Side-chain recognition between a minibinder and an E3 ubiquitin-protein ligase

A tryptophan on a β-strand, offering a broad aromatic face amid histidines and arginines, was the landmark of the site studied here. The target was a deuterostome E3 ubiquitin-protein ligase, or possibly one domain of it, and the binder was a 64-residue miniprotein.

Target sequence: MANDSCCICLDDFSSTLHDVKELKCKHKFHVHCIEQALKQKSFCPMCNTPVGAPCGNQPIGGRMTWSMNNRIHLPGYDNFGAIVIRYSFSGGTQQHNHPHPGQRYSGTTRIAYLPDSHEGQEVLALLTRAFDARLIFTVGRSITSGRDNQITWNDIHHKTRTHGGAHGYGYPDPEYLKRVKEDLRAKGIY

Starting binder sequence: RKMTKREQKYYNLLKEFMKEQGYPAFSDEIFFKFMDHVYENGDGDISEAQFAKLFLKLYKKATA

Co-folded model of the target and the binder:
């Protein structure tokens, strides 16, 4: 929905010398007004649509690789092989956007599984974009071990086992691909 | 339903977090609904901060 005035400063667009910016959601603002608002919250002030590229605080220098293994069959996807994703990080030093700037964290390696189906390939592409946007991992105190200064999953869920069902962090889990796409969408990856 | 030792630890963490956020005490039913969500959604090696934020999100939905 188009607007004829800036909802932030209440001045109309036709009566001012200030430049006007239109967001992807089609709402318009004076440039200065929206730039200040986006520094506070990266959402459109009129409709709450996210603005700008997503970016997280995952440690820099990680690697994401994947391979297909047609001999792995995930329960619930018996007619498909598996996509095997590997994430790896060296140790490093926490930055200002981490809980304890200047303190060290140890490196880690994590493995995850997707079915090599059309939807699984779709999720792989979304996870690749999320990794590049530094959204897959963060640094914090592990809920599992209680140890501080650990690389942990962000709130984008992964299946780290091939079997054992949902409670075993594996398959079958018929709603998992839907849920992980919702996680990714909440981070601006869709 | 009886809490495991790990669930009691998580319960206590969330109790303190919600108190700090200014919310009333939550029921055991809401807690177990949340834990079932956690069990269904992959490994539990997320940060305590994100665990608490996820709970608050689900709490708000359950009490809206």
């Amino acid at each position: 929905m188009a607007n004829d005035s800036c909802c932030i400063c209440l001045d109309d667009f036709s009566s001012t010398l200030h430049d006007v910016k239109e967001l992807k959601c089609k709402h318009k603002f004076h440039v200065h007004c929206i730039e200040q608002a986006l520094k506070q919250k990266s959402f459109c002030p009129m409709c709450n649509t996210p603005v700008g590229a997503p970016c997280g605080n995952q440690p820099i220098g990680g690697r994401m690789t994947w391979s297909m293994n047609n001999r792995i069959h995930l329960p619930g996807y018996d007619n498909f092989g598996a996509i095997v994703i590997r994430y790896s990080f060296s140790g490093g030093t926490q930055q200002h956007n981490h809980p304890h700037p200047g303190q060290r964290y140890s490196g880690t390696t994590r493995i995850a599984y997707l079915p090599d189906s059309h939807e699984g390939q779709e999720v792989l592409a979304l996870l690749t974009r999320a990794f590049d946007a530094r959204l897959i991992f963060t640094v914090g105190r592990s809920i599992t071990s209680g140890r501080d200064n650990q690389i942990t999953w962000n709130d984008i869920h992964h299946k780290t086992r091939t079997h054992g069902g949902a409670h075993g962090y594996g398959y079958p889990d018929p709603e998992y691909l839907k849920r992980v796409k919702e996680d990714l969408r909440a981070k601006g990856i869709y | 339903r009886k809490m495991t030792k790990r669930e009691q630890k998580y319960y206590n963490l969330l109790k303190e977090f919600m108190k700090e956020q200014g919310y009333p005490a939550f029921s055991d039913e809401i807690f177990f609904k949340f834990m079932d969500h956690v069990y269904e959604n992959g490994d539990g090696d997320i940060s305590e901060a994100q665990f608490a934020k996820l709970f608050l999100k689900l709490y708000k939905k359950a009490t809206a």

All structures and effects on binding described here were predicted by computation, and none was measured at the bench. Each variant was made from the best design so far, called the baseline, and compared with it.

1. D43N replaced an aspartate in the loop between the binder's second and third helices. The starting design could not be placed reliably on the target, so Asp43 had no assignable contacts. Predicted binding was stronger, and the variant became the baseline. Asn43 lay against target Trp153 and His157 and hydrogen-bonded to the backbone of Asn154, Ile156 and His158. An amide can donate hydrogen bonds to backbone carbonyls, whereas a carboxylate cannot, which probably explained the gain.

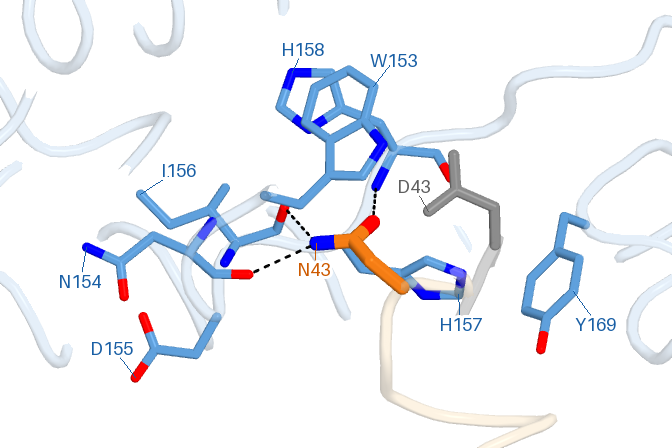
D43N is shown near target Trp153, Asn154, Ile156, His157 and His158, with the old side chain gray, the new one orange and target residues blue. The close-ups each come from a single predicted structure, whose polar contacts are dashed; only those that persist from model to model count as bonds in the text.

2. D45Q altered the same loop, where Asp45 formed a salt bridge with target Arg110, hydrogen-bonded to Ser142 and Thr144, and paired its backbone with that of Trp153. Predicted binding was far weaker, and the edit was discarded. The binder no longer had a well-defined position. Longer and uncharged, glutamine presumably could not sustain this polar network.

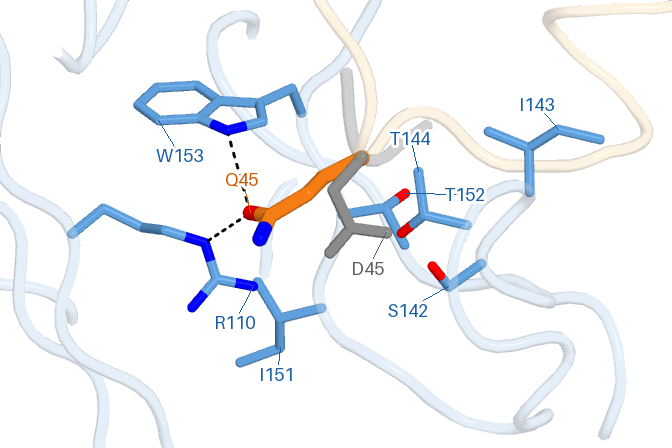
D45Q is shown with target Arg110, Ser142, Thr144 and Trp153.

3. Y10F removed the hydroxyl from Tyr10, a first-helix residue resting on target Ile143. The edit reduced predicted binding, so tyrosine stayed. Phe10 still touched Ile143, as binder Ile46 now did too, but the backbone of binder Gly42 lost its hydrogen bond to target His157. A small shift of the loop may have been responsible, although the contacts revealed no direct role for the hydroxyl.

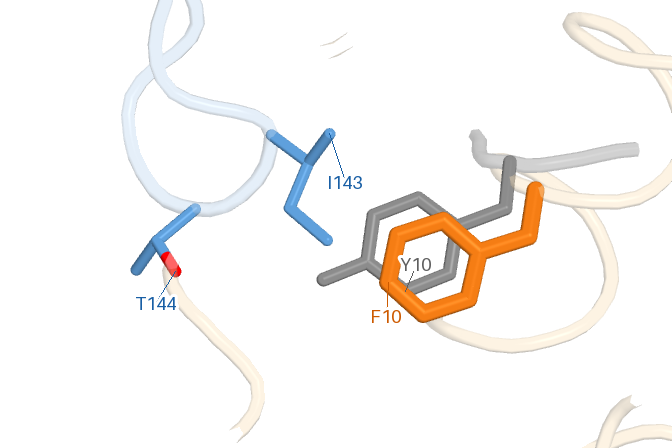
Y10F is shown beside target Ile143 and Thr144.

4. I46M changed a loop residue whose side chain met target Trp153 and whose backbone hydrogen-bonded to that of Ile143. Predicted binding was weaker, and the baseline stood. Met46 kept the backbone bond but lost the tryptophan contact, and new contacts elsewhere, with target His167, Arg179 and Thr144, did not compensate. A compact, branched side chain seemed to suit the aromatic ring better than flexible methionine.

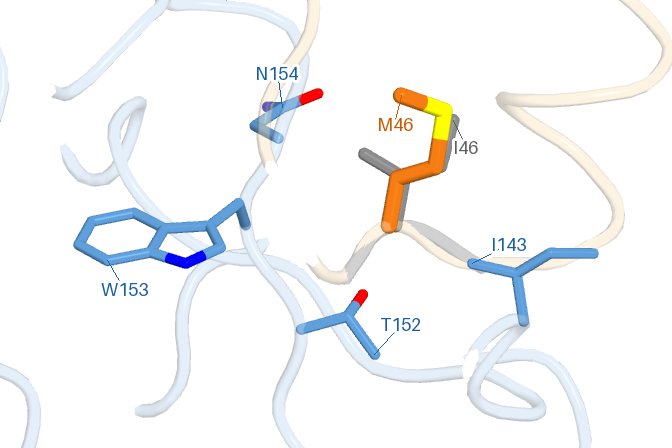
I46M is shown with target Ile143 and Trp153.

5. G44E+S47I+Q50L combined edits in the loop and third helix. Gly44 had only grazed target Ile143, Thr144 and Tyr169, Ser47 had rested on Gly140, and Gln50 had hydrogen-bonded to Asn154. Predicted binding fell sharply, and the set was rejected. No dependable arrangement of the complex emerged. Crowding at position 47 or loss of the glutamine's hydrogen bond could have contributed, but this variant could not separate the effects.

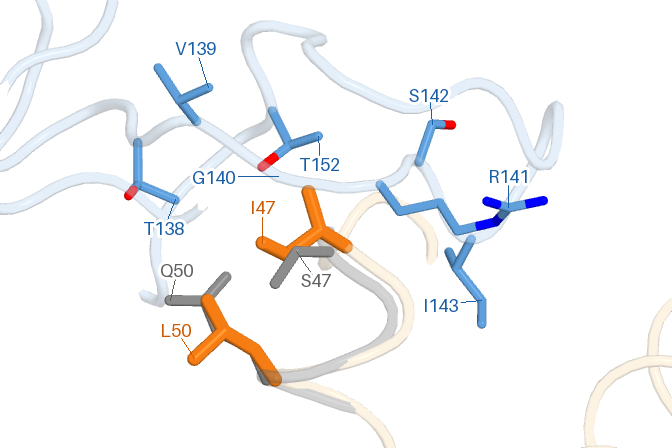
S47I and Q50L are shown near target Thr138, Gly140 and Thr152, with the variant laid onto the earlier design's pose.

6. D45S shortened the loop aspartate that engaged target Arg110, Ser142 and Thr144. The result was much weaker predicted binding, and Asp45 was retained. The variant had no reliable placement. A small hydrogen-bonding group was apparently insufficient without the charge and reach of the carboxylate.

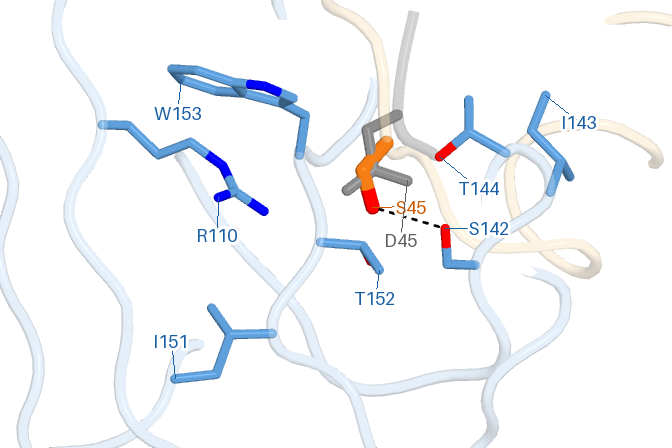
D45S is shown among target Arg110, Ser142 and Thr144.

7. E48L edited the start of the third helix. There Glu48 made a salt bridge and a backbone-to-backbone hydrogen bond with target Arg141, while lying against both that residue and Ile143. Predicted binding was reduced, and the edit was dropped. The binder's position became uncertain, suggesting that nonpolar bulk could not fully replace an acid beside the arginine.

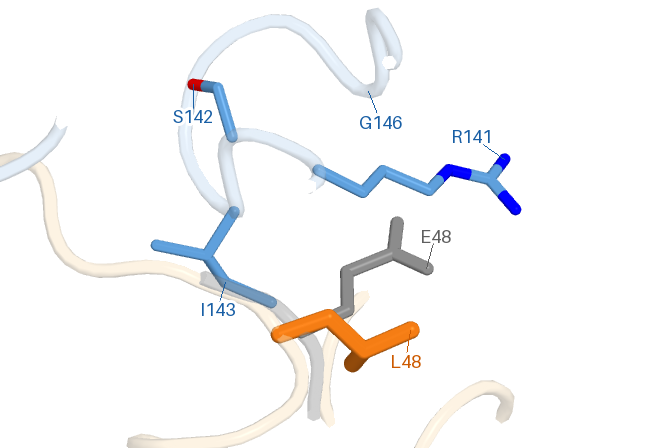
E48L is shown with target Arg141 and Ile143.

8. E48K reversed the charge of the same glutamate, the partner of target Arg141. Predicted binding was far weaker, leaving the baseline as it was. Again no trustworthy complex was obtained. Repulsion between lysine and arginine would account for a heavier penalty than neutral leucine incurred.

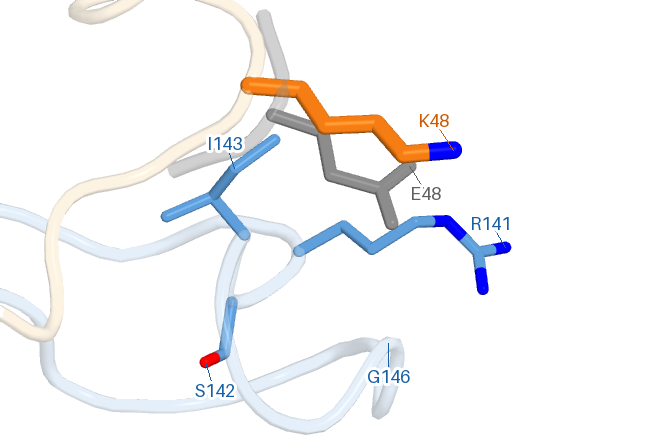
E48K is shown beside target Arg141, Ser142 and Ile143.

9. E40K reversed a charge in the second helix, where the backbone of Glu40 hydrogen-bonded to target Arg179. Predicted binding improved, and the edit was carried forward. Lys40 preserved that bond and added another from its backbone to target His157, although its positive charge lay close to Arg179. Better seating of the backbone may have outweighed the repulsion, but the contacts did not show how lysine brought this about.

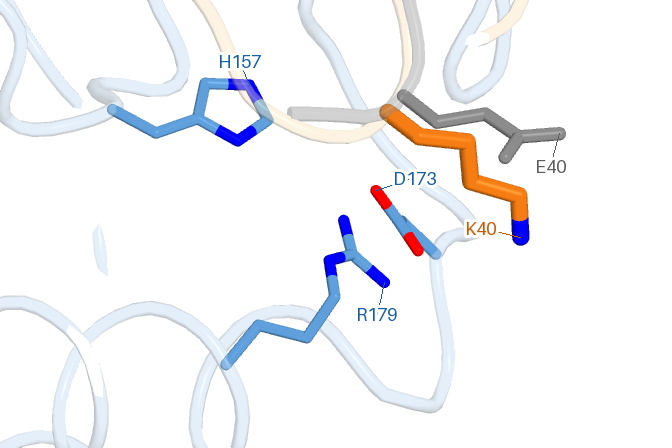
E40K is shown with target His157, Asp173 and Arg179.

10. E48A trimmed Glu48, which in the new baseline touched target Arg141 and Ile143 and kept its backbone bond, though without a clear salt bridge. A large loss of predicted binding followed, and glutamate remained. Ala48 held the backbone bond and the contact with Arg141 but no longer reached Ile143. Taken with leucine and lysine, this suggested that both length and negative charge mattered.

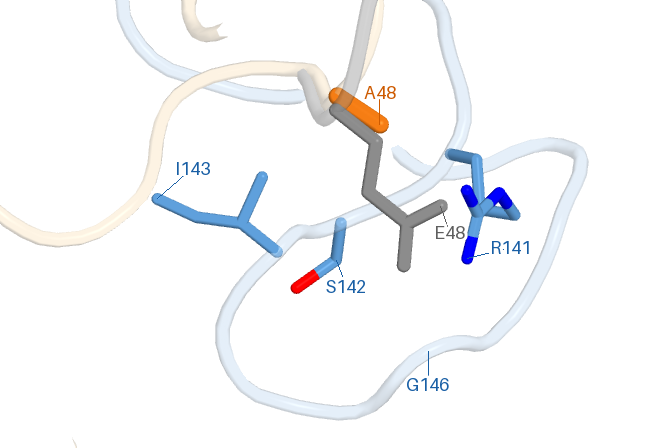
E48A is shown next to target Arg141 and Ile143.

11. K40R exchanged one basic residue for another at the position whose backbone bonded to target His157 and Arg179. Predicted binding was stronger, and Arg40 entered the baseline. The bonds and the nearby like charge persisted, but the residue now also lay against Arg179. Flat guanidinium groups can associate despite their shared charge, so the added packing was a plausible source of the gain.

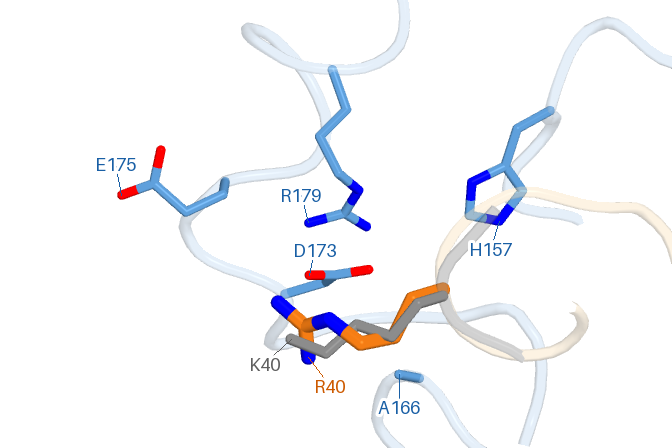
K40R is shown with target His157, Asp173, Glu175 and Arg179.

12. D45Y put an aromatic ring in place of the carboxylate held by target Arg110, Ser142 and Thr144. Predicted binding was greatly reduced, and the edit was not kept. As with glutamine and serine, the binder's location was left unresolved. Neutral residues of very different sizes had now fared alike, pointing to a need for a short, acidic side chain.

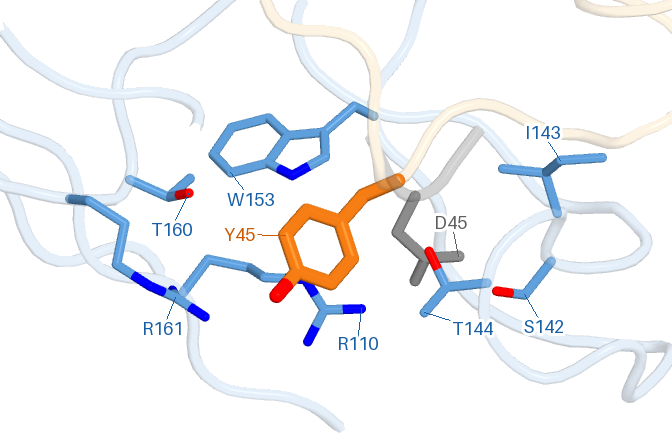
D45Y is shown with target Arg110, Ser142, Thr144 and Trp153.

13. G44E, this time alone, gave a side chain to the loop glycine that skimmed target Ile143, Thr144 and Tyr169. It improved predicted binding and was adopted. Glu44 formed a salt bridge with target Arg161 and leaned on Tyr169, probably gaining from partners that glycine could not engage. The loss in variant 5 therefore more likely arose from S47I, Q50L or both, although the baseline had since changed.

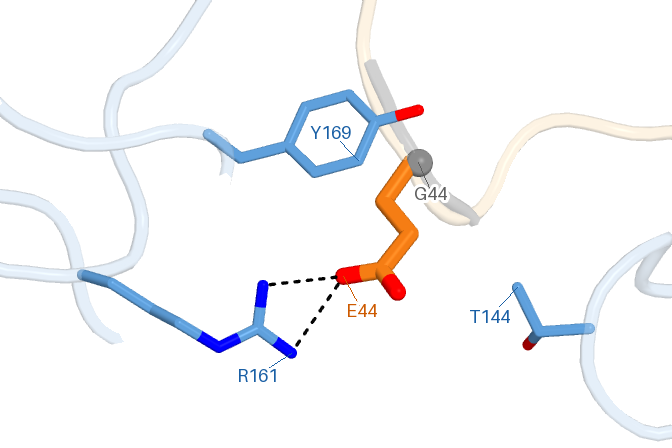
G44E is shown with target Thr144, Arg161 and Tyr169.

14. G42S+E44M+Q50S altered loop Gly42, whose backbone bonded to target His157; Glu44, which engaged Arg161 and Tyr169; and Gln50, which bonded to Asn154. Predicted binding was much weaker, and none of the edits was kept. Ser42 retained the backbone bond and Met44 still touched Tyr169, but the salt bridge was gone and Ser50 made no lasting contact. Binder Asn43 also lost its bond to the Asn154 backbone. These polar losses probably added up, though no single edit could be blamed.

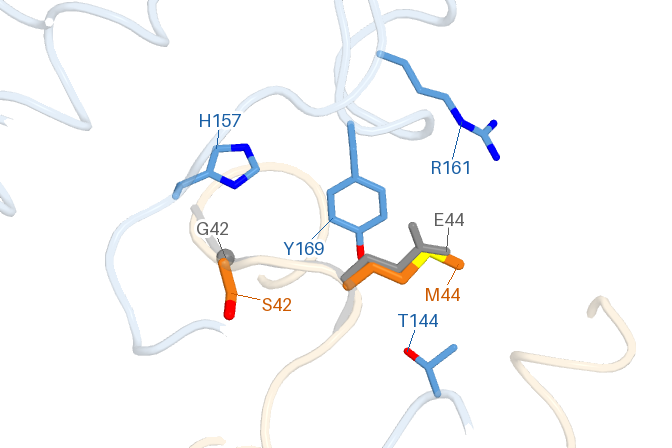
G42S and E44M are shown with target His157, Arg161 and Tyr169.

15. I46V+A49S+K61E shortened Ile46, which contacted target Trp153 and the Ile143 backbone, and changed two third-helix residues that had no persistent target contact. Predicted binding was stronger, and all three edits were retained. Val46 kept the interactions of isoleucine, consistent with a preference for β-branching, while Ser49 and Glu61 remained unengaged. The contacts did not explain the gain, and no one edit could be credited.

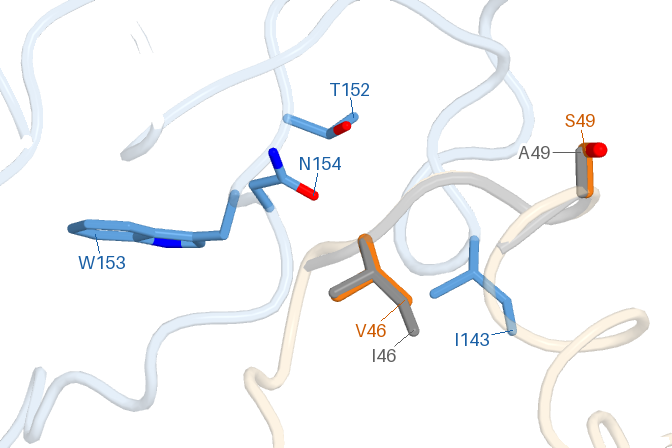
I46V and A49S are shown near target Ile143, Trp153 and Asn154.

Variant 15 was the best design overall. It differed from the start by E40R+D43N+G44E+I46V+A49S+K61E, and it had far stronger predicted binding and a confidently modelled interface.

Final binder sequence: RKMTKREQKYYNLLKEFMKEQGYPAFSDEIFFKFMDHVYRNGNEDVSESQFAKLFLKLYKEATA

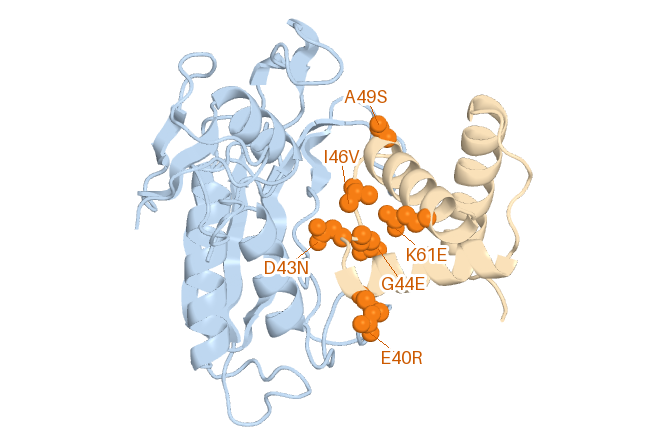
The whole final complex is shown with the target pale blue, the binder pale orange and the side chains that differ from the start as orange spheres.

The predictions favored an interface built around the binder's loop. Asn43 supplied a neutral amide for the target backbone beside Trp153, and Asp45 a short acid for Arg110, Ser142 and Thr144. Glutamates at binder positions 44 and 48 paired with target Arg161 and Arg141 in the final model. Position 46 suited valine or isoleucine against Trp153, and arginine was the best residue tried at position 40, despite the neighboring target Arg179.

Around this center, the favored design kept binder Tyr10 on target Ile143 and binder Gln50 on target Asn154, with small residues at positions 42 and 47, although the last three were edited only in combination. Binder Phe51 also touched Ile143, and binder Tyr39 met His167 and Tyr169, but neither was varied. The predictions argued most strongly against replacing Asp45, truncating Glu48 or reversing its charge, and removing several polar contacts together. They also disfavored aspartate at 43, phenylalanine at 10, methionine at 46 and leucine at 48.